The binder covers a mostly helical surface of its target, a branched-chain amino acid ABC transporter from Neisseria (the sequence may be a single domain of it). Acidic, basic and hydrophobic side chains lie close together there. The structures described here are computed, and every effect on binding is a prediction rather than a measurement.

Target sequence: MPNAYEEYQTALRQIDELMAYLRSHQSPACALAEEEDAVLIRLADWKTDLRPQHRAAMLEIGRYYQRYIESGGQS

Starting minibinder, 93 residues: SEEEIEEEVKEELERIKRIVENYMEVQDEEVKELLRIFLSALREVIREGASEESIDSLISLFKSLMKKLGRRQKKFAKFILKRLRRLKRRLAA

Computed backbone of the complex, before any changes:
């Protein structure tokens, strides 16, 4: 059975990859840049405060990861 | 208790510090320089102990830096100010 520690470590790596991606792929469009900054704020907050029991947050991080990294950054 | 409030405020200031550090790492150098000024003042408040006056000074400083931040960082600025204002209210109670 996969354990919460492995899921937590995966989420921490996803946060770092997401923040690096968003730094490298800054949208010139104002509306998309504003949305991306809101995501960066959430990621910075999670990087500070994410704990293994925060399952909803880890799922949401995974959805951002799929959106920006696995889907090639198209939105 | 007063001691519990002081520790609660210190812990939240430490969290704000780490959030700013994490956010600034992925910003351009101009933004980083402005946030370093804020962090310097924030570390001083943490070290010496927060008061309504010192939180007001942090708010005033951050608002002046906010005027130099671009539209991209507007939500970040609002996020930090909201948290600082909450701490000021906590100390006033």

The binder meets this surface mainly with helices 1 and 4. Each variant makes one or two swaps in the working design, the best binder so far, and is compared with it.

The first variant is p.Tyr23Leu, in helix 1. The binder's Tyr23 hydrogen-bonds to target Asp37 and rests against target Leu40 and Ile41. All told, the variant is predicted to bind far more weakly. It has no reliable modelled placement on the target. Leucine is shorter and lacks a hydroxyl, so it probably gives up both the bond and some hydrophobic contact.

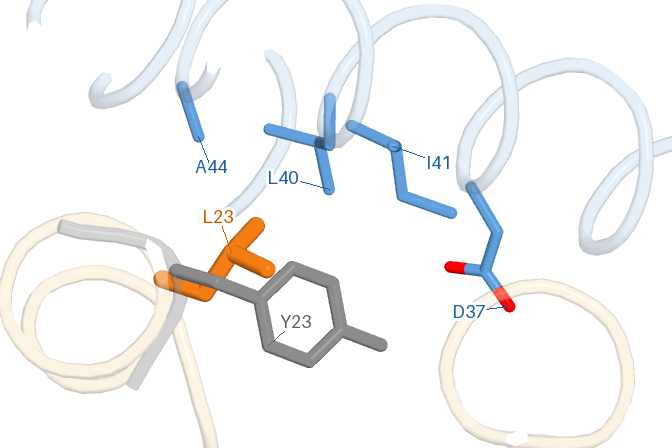
The p.Tyr23Leu swap near target Asp37, Leu40 and Ile41, with the old side chain gray, the new one orange and the target's residues blue. Only one of the repeated predictions is pictured each time, with dashes for its possible hydrogen bonds; the discussion ignores those that don't recur across predictions.

Also in helix 1 is p.Glu25Phe + p.Val26Ser. Glu25 makes a backbone hydrogen bond to target Arg23, and Val26 nestles among target Met19, Arg23 and Leu40. If this pair goes ahead, the working design is expected to remain much the better binder. The variant's position on the target is uncertain. A polar serine seems ill suited to valine's greasy niche, though the phenylalanine may share the blame.

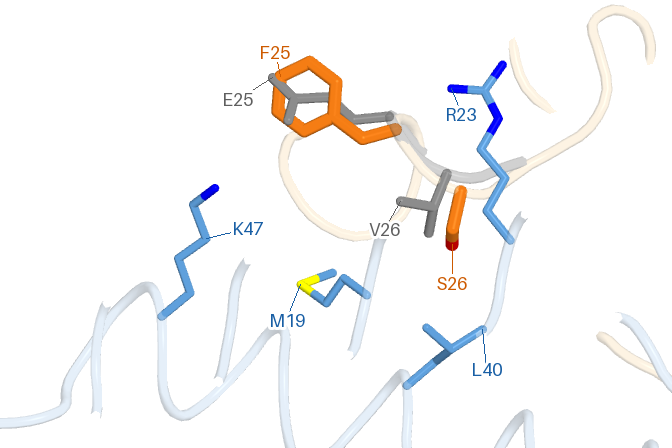
The p.Glu25Phe + p.Val26Ser variant laid onto the earlier design's pose, near target Met19, Arg23 and Leu40.

In helix 4, p.Lys75Leu replaces a lysine that lies against target Glu34 and forms a salt bridge with it. The predicted binding outlook is positive, and this becomes the working design. Leu75 touches target Ala38, suggesting that hydrophobic contact is worth more here than an exposed charge pair.

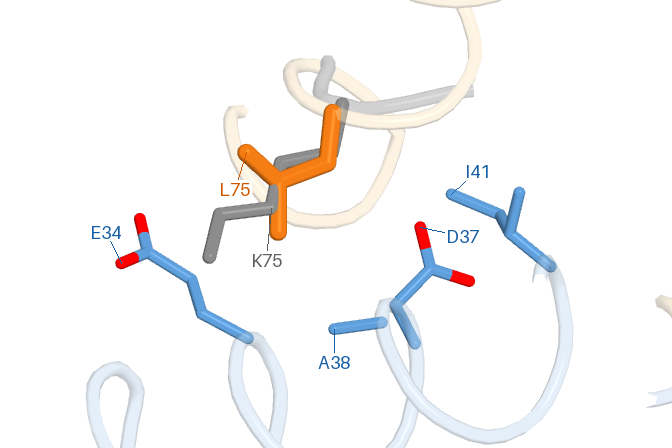
The p.Lys75Leu swap beside target Glu34, Asp37, Ala38 and Ile41.

The variant p.Arg71Pro + p.Phe79Gly changes a loop arginine that grazes target Glu34 and a helix 4 phenylalanine that covers target Ile41 and Asp45. Taken together, the swaps appear to disfavor predicted binding heavily. No dependable complex emerges. Glycine removes the ring and tends to loosen helices, while proline constrains the loop, and either could be responsible.

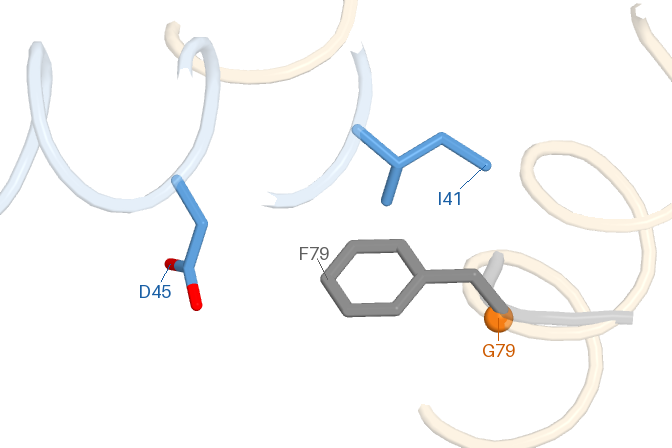
The p.Phe79Gly swap near target Ile41 and Asp45, with the variant laid onto the earlier design's pose.

Further along helix 4, p.Arg83Asp reverses the charge of a residue in slight contact with target Asp45. The thing to know about this swap is that it weakens the computed interaction. Asp83 makes no lasting target contact, although the binder's Arg15 gains a salt bridge with target Asp45. A negative charge near this acidic residue is the likely cost.

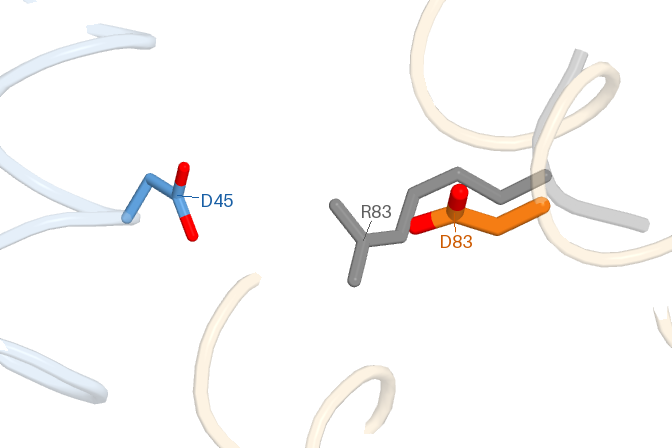
The p.Arg83Asp swap and target Asp45.

In p.Arg72Ser + p.Phe76Tyr, the loop residue Arg72 starts out against target Ala33, and Phe76 of helix 4 against target Ile41. All told, the variant binds far more weakly in the prediction. Its docking is too uncertain to read contacts from. The added hydroxyl may fit poorly beside the isoleucine, or the shortened loop side chain may matter.

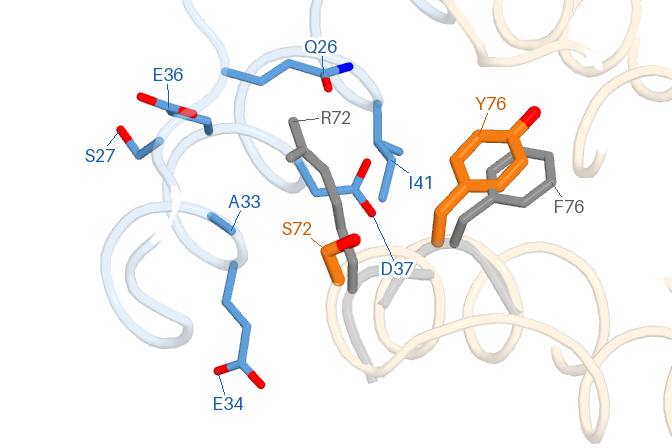
The p.Arg72Ser + p.Phe76Tyr variant laid onto the earlier design's pose, near target Ala33, Glu34, Asp37 and Ile41.

The variant p.Ile19Arg + p.Leu75Phe alters both contact helices. Ile19 lies on target Asp45 and Thr48, and Leu75 on target Ala38. If these swaps go ahead, the working design is predicted to stay far ahead. The variant finds no convincing position. Both new side chains are larger, so crowding at either site is plausible.

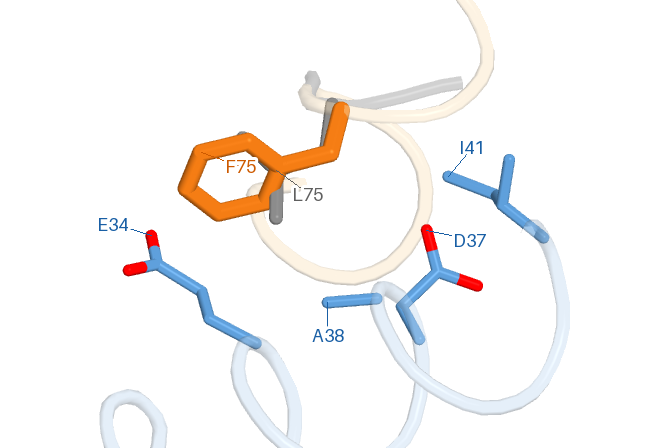
The p.Leu75Phe swap near target Glu34, Ala38 and Ile41, with the variant laid onto the earlier design's pose.

With p.Val26Gly + p.Lys32Gln, the swaps fall on the valine touching target Met19, Arg23 and Leu40, and on a helix 2 lysine close to the like charge of target Arg23. The predicted binding outlook is strongly negative. No trustworthy arrangement is found. Losing the valine probably outweighs any relief of repulsion, though Val26 is again not changed alone.

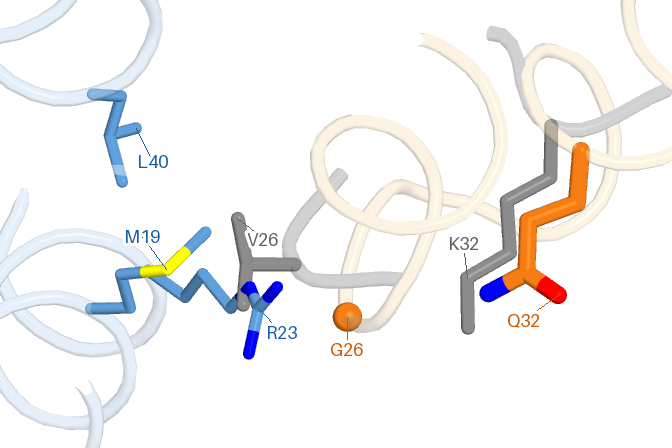
The p.Val26Gly + p.Lys32Gln swaps near target Met19, Arg23 and Leu40.

In helix 1, p.Asn22Ile replaces an asparagine that touches target Ala44 and Lys47 and hydrogen-bonds to target Thr48. Taken on its own, the swap appears to disfavor modelled binding. Ile22 keeps the first two contacts, lacks the bond and reaches target Met19, which the binder's Val26 stops touching. Isoleucine's branch close to the backbone may disturb the neighboring fit.

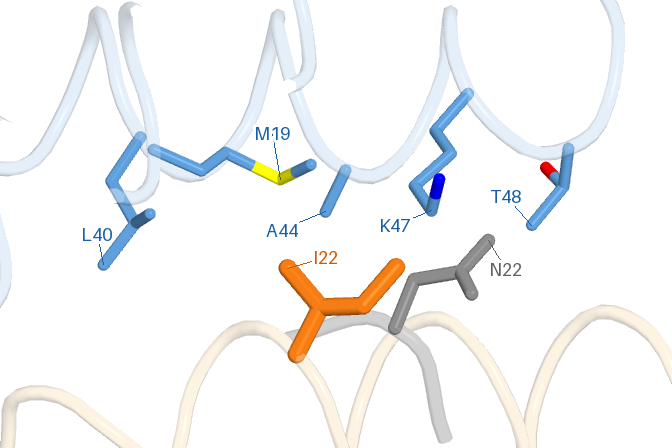
The p.Asn22Ile swap among target Met19, Ala44, Lys47 and Thr48.

The swap p.Lys74Arg concerns a helix 4 lysine that only brushes target Glu34. The thing to know is that it strengthens the predicted interaction, so it joins the working design. Arg74 forms a salt bridge with target Glu34, and the binder's Leu75 now leans on that glutamate too. The gain could come from this closer seating as much as from the charge pair.

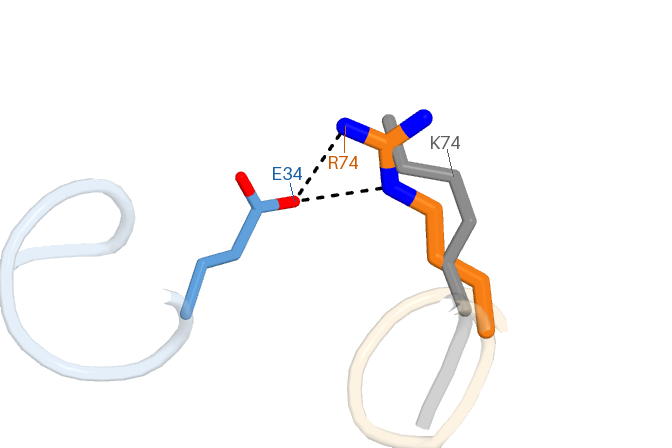
The p.Lys74Arg swap and target Glu34.

With p.Ile19Trp, a large ring replaces the isoleucine resting on target Asp45 and Thr48. All told, this variant is computed to bind more weakly. Trp19 keeps both contacts and adds a hydrogen bond to target Asp45, but the binder's Leu75 leaves target Glu34. The extra bulk may shift the binder enough to cost more than the bond returns.

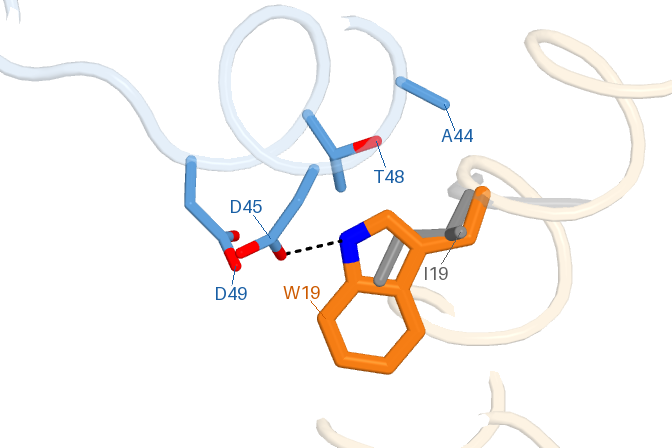
The p.Ile19Trp swap by target Ala44, Asp45, Thr48 and Asp49.

In helix 2, p.Leu34Val shortens a binder residue with no consistent target contact. If it goes ahead, the working design is expected to be roughly matched, and the swap is not kept. Val34 also stays clear of the target, which probably explains the indifference.

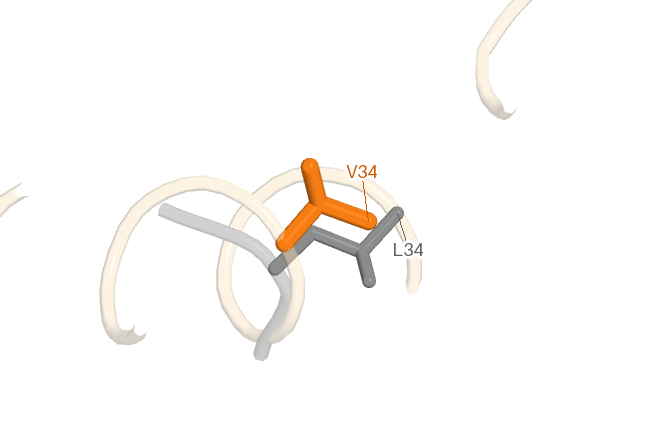
The p.Leu34Val swap, with no target residue close enough to be drawn.

The variant p.Ser1Gly + p.Gln27Arg changes the binder's first residue, which is off the interface, and a loop glutamine that skims target Arg23, Asp37 and Leu40. The predicted binding outlook is positive, and both swaps enter the working design. Arg27 forms a salt bridge with target Asp37, hydrogen-bonds to target Gln26 and lies along target Leu40. The binder's Val26 adds a backbone hydrogen bond to target Gln26. Gly1 makes no steady contact, so the arginine is the likelier source, though this pair cannot establish that.

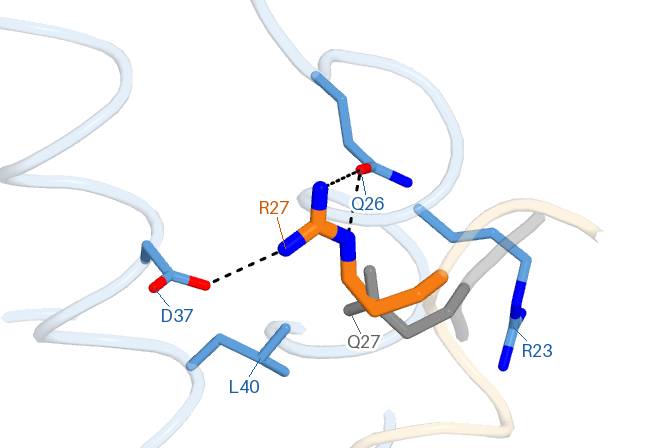
The p.Gln27Arg swap among target Arg23, Gln26, Asp37 and Leu40.

In p.Glu6Lys + p.Asn22Leu, both in helix 1, Glu6 has no regular target partner, while Asn22 touches target Ala44 and Lys47 and bonds to target Thr48. Taken as a pair, the swaps appear neutral for predicted binding and are left out. Lys6 stays off the target, and Leu22 keeps the two contacts without the bond. Unless the swaps offset each other, that bond seems dispensable, which points to shape as isoleucine's problem here.

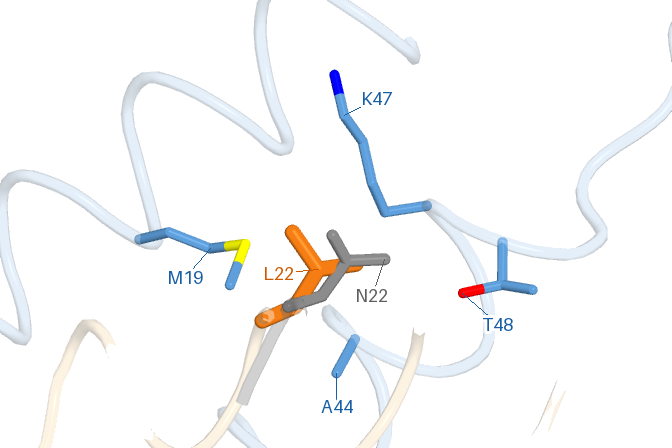
The p.Asn22Leu swap near target Met19, Ala44, Lys47 and Thr48.

The swap p.Phe76Ile replaces a helix 4 ring that sits against target Ile41. The thing to know is that it leaves the computed interaction about the same, and Phe76 stays. Ile76 touches the same residue. Elsewhere the binder's Arg15 reaches target Asp49, and its Arg27 loses the bond to target Gln26. Hydrophobic character seems to matter more here than aromaticity.

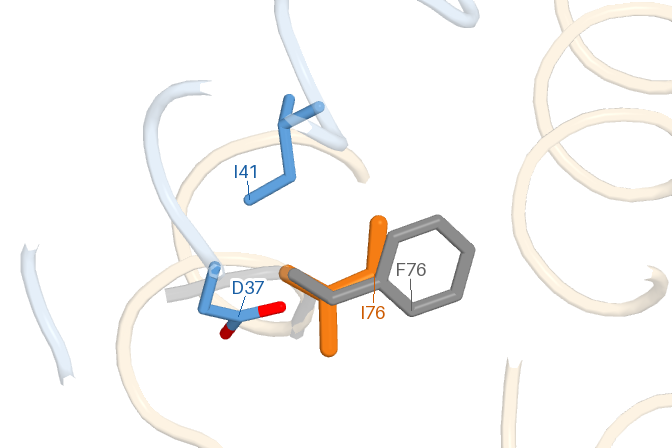
The p.Phe76Ile swap beside target Asp37 and Ile41.

With p.Arg27Gly, the loop gives up the side chain that engages target Gln26, Asp37 and Leu40. All told, the variant is predicted to bind far more weakly. Gly27 holds no contact, and among other shifts the binder's Tyr23 leaves target Leu40 and its Val26 loses the bond to target Gln26. This single swap suggests that the arginine supports its neighbors as well as making its own contacts.

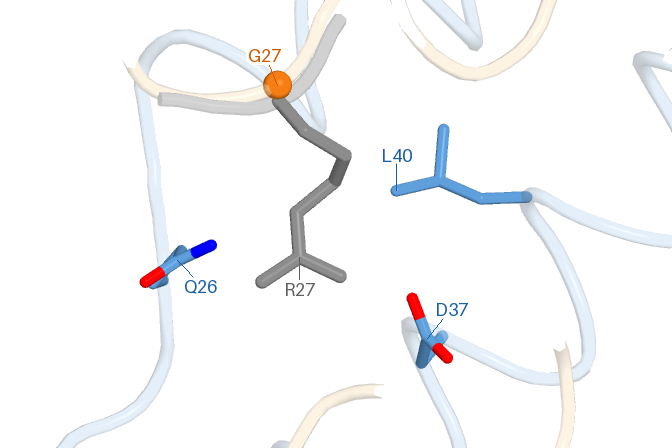
The p.Arg27Gly swap near target Gln26, Asp37 and Leu40.

At the same position, p.Arg27Ser puts a small polar residue in place of the arginine paired with target Asp37. If it goes ahead, the working design is expected to remain by far the better binder. Ser27 just grazes target Arg23, and the binder's Tyr23 and Val26 both come off target Leu40. Since serine fares like glycine, the likely loss is arginine's reach and charge, more than any change in loop flexibility.

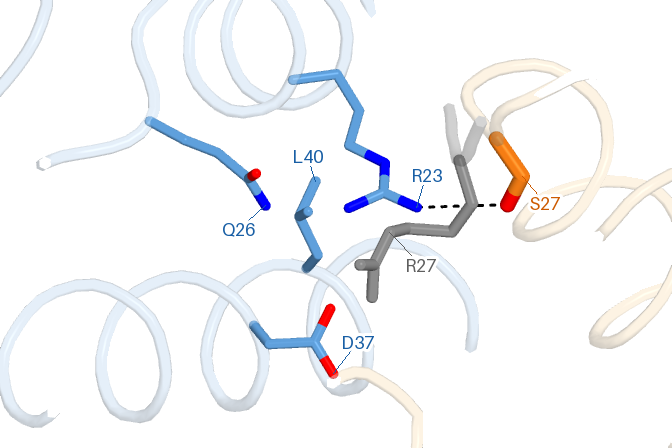
The p.Arg27Ser swap near target Arg23, Gln26, Asp37 and Leu40.

The swap p.Arg74Glu reverses the charge of the helix 4 residue that forms a salt bridge with target Glu34. The predicted binding outlook is about neutral, and Arg74 is retained. Glu74 makes no persistent target contact. The bridge therefore looks unnecessary, and the contacts do not fully explain arginine's earlier advantage over lysine.

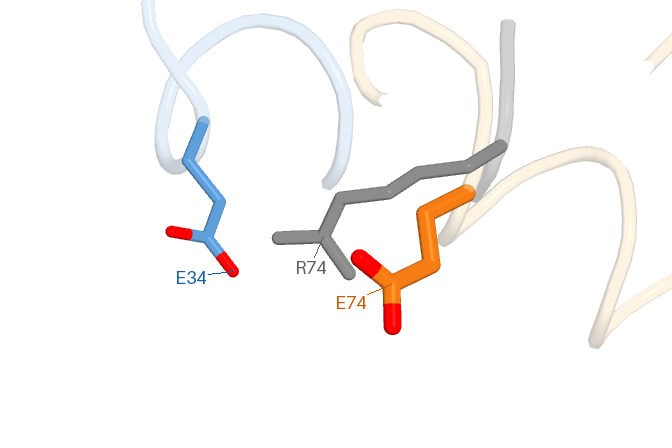
The p.Arg74Glu swap and target Glu34.

In p.Glu25Pro + p.Leu75Tyr, Glu25 starts in faint contact with target Arg23, and Leu75 rests on target Glu34 and Ala38. Taken together, the swaps appear to disfavor modelled binding sharply. Pro25 still skims target Arg23, and Tyr75 keeps leucine's contacts while adding target Ile41. However, the binder's Ile19 and Asn22 both lose target Thr48, and Asn22 also leaves target Lys47. Proline may distort the end of helix 1, or the larger ring may tilt the binder.

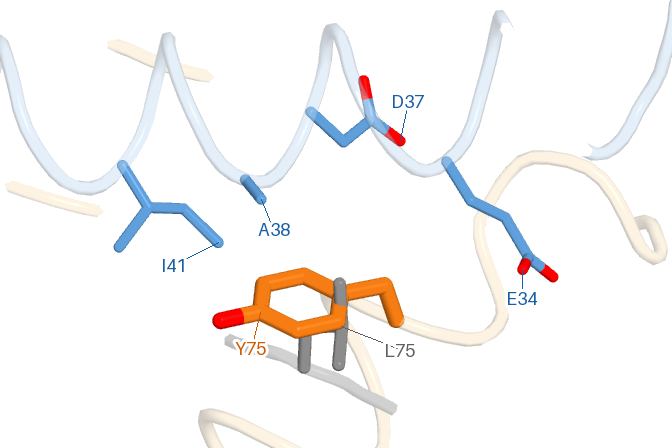
The p.Leu75Tyr swap beside target Glu34, Asp37, Ala38 and Ile41.

The best design overall carries p.Ser1Gly + p.Gln27Arg + p.Lys74Arg + p.Lys75Leu. It is predicted to bind far better than the starting design, with a confidently modelled interface.

Final sequence: GEEEIEEEVKEELERIKRIVENYMEVRDEEVKELLRIFLSALREVIREGASEESIDSLISLFKSLMKKLGRRQRLFAKFILKRLRRLKRRLAA

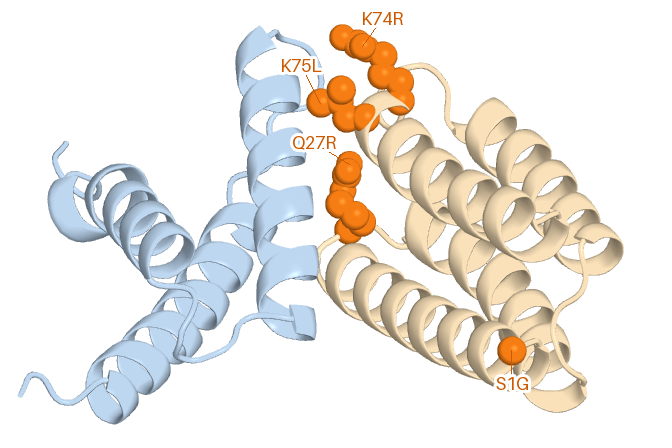
The whole final complex, with the target pale blue, the binder pale orange and the side chains that differ from the start shown as orange spheres.

The predictions favor a binder that covers the target's hydrophobic residues and meets target Asp37 with polar partners. The clearest preferences are binder Tyr23 and Arg27, which both engage target Asp37 and Leu40. Hydrophobic side chains complete the cover: leucine at binder position 75 against target Ala38, and phenylalanine or isoleucine at 76 against target Ile41. Binder Val26, over target Met19 and Leu40, and Phe79, over target Ile41, also look worth keeping, though they are only changed in pairs.

Near target Asp45 and Thr48, the predictions favor isoleucine over tryptophan at binder position 19 and arginine over aspartate at 83. Binder position 22 takes asparagine, or apparently leucine, better than isoleucine. Position 74 accepts arginine or glutamate, so pairing with target Glu34 seems optional.

The predictions argue against leucine at binder position 23 and small residues at 27. With less certainty, because the evidence comes from paired swaps, they also argue against shrinking 26 or 79, changing 25 to proline or phenylalanine, and placing an aromatic ring at 75. An added contact alone is no assurance of better predicted binding, since several variants gain one while losing others nearby.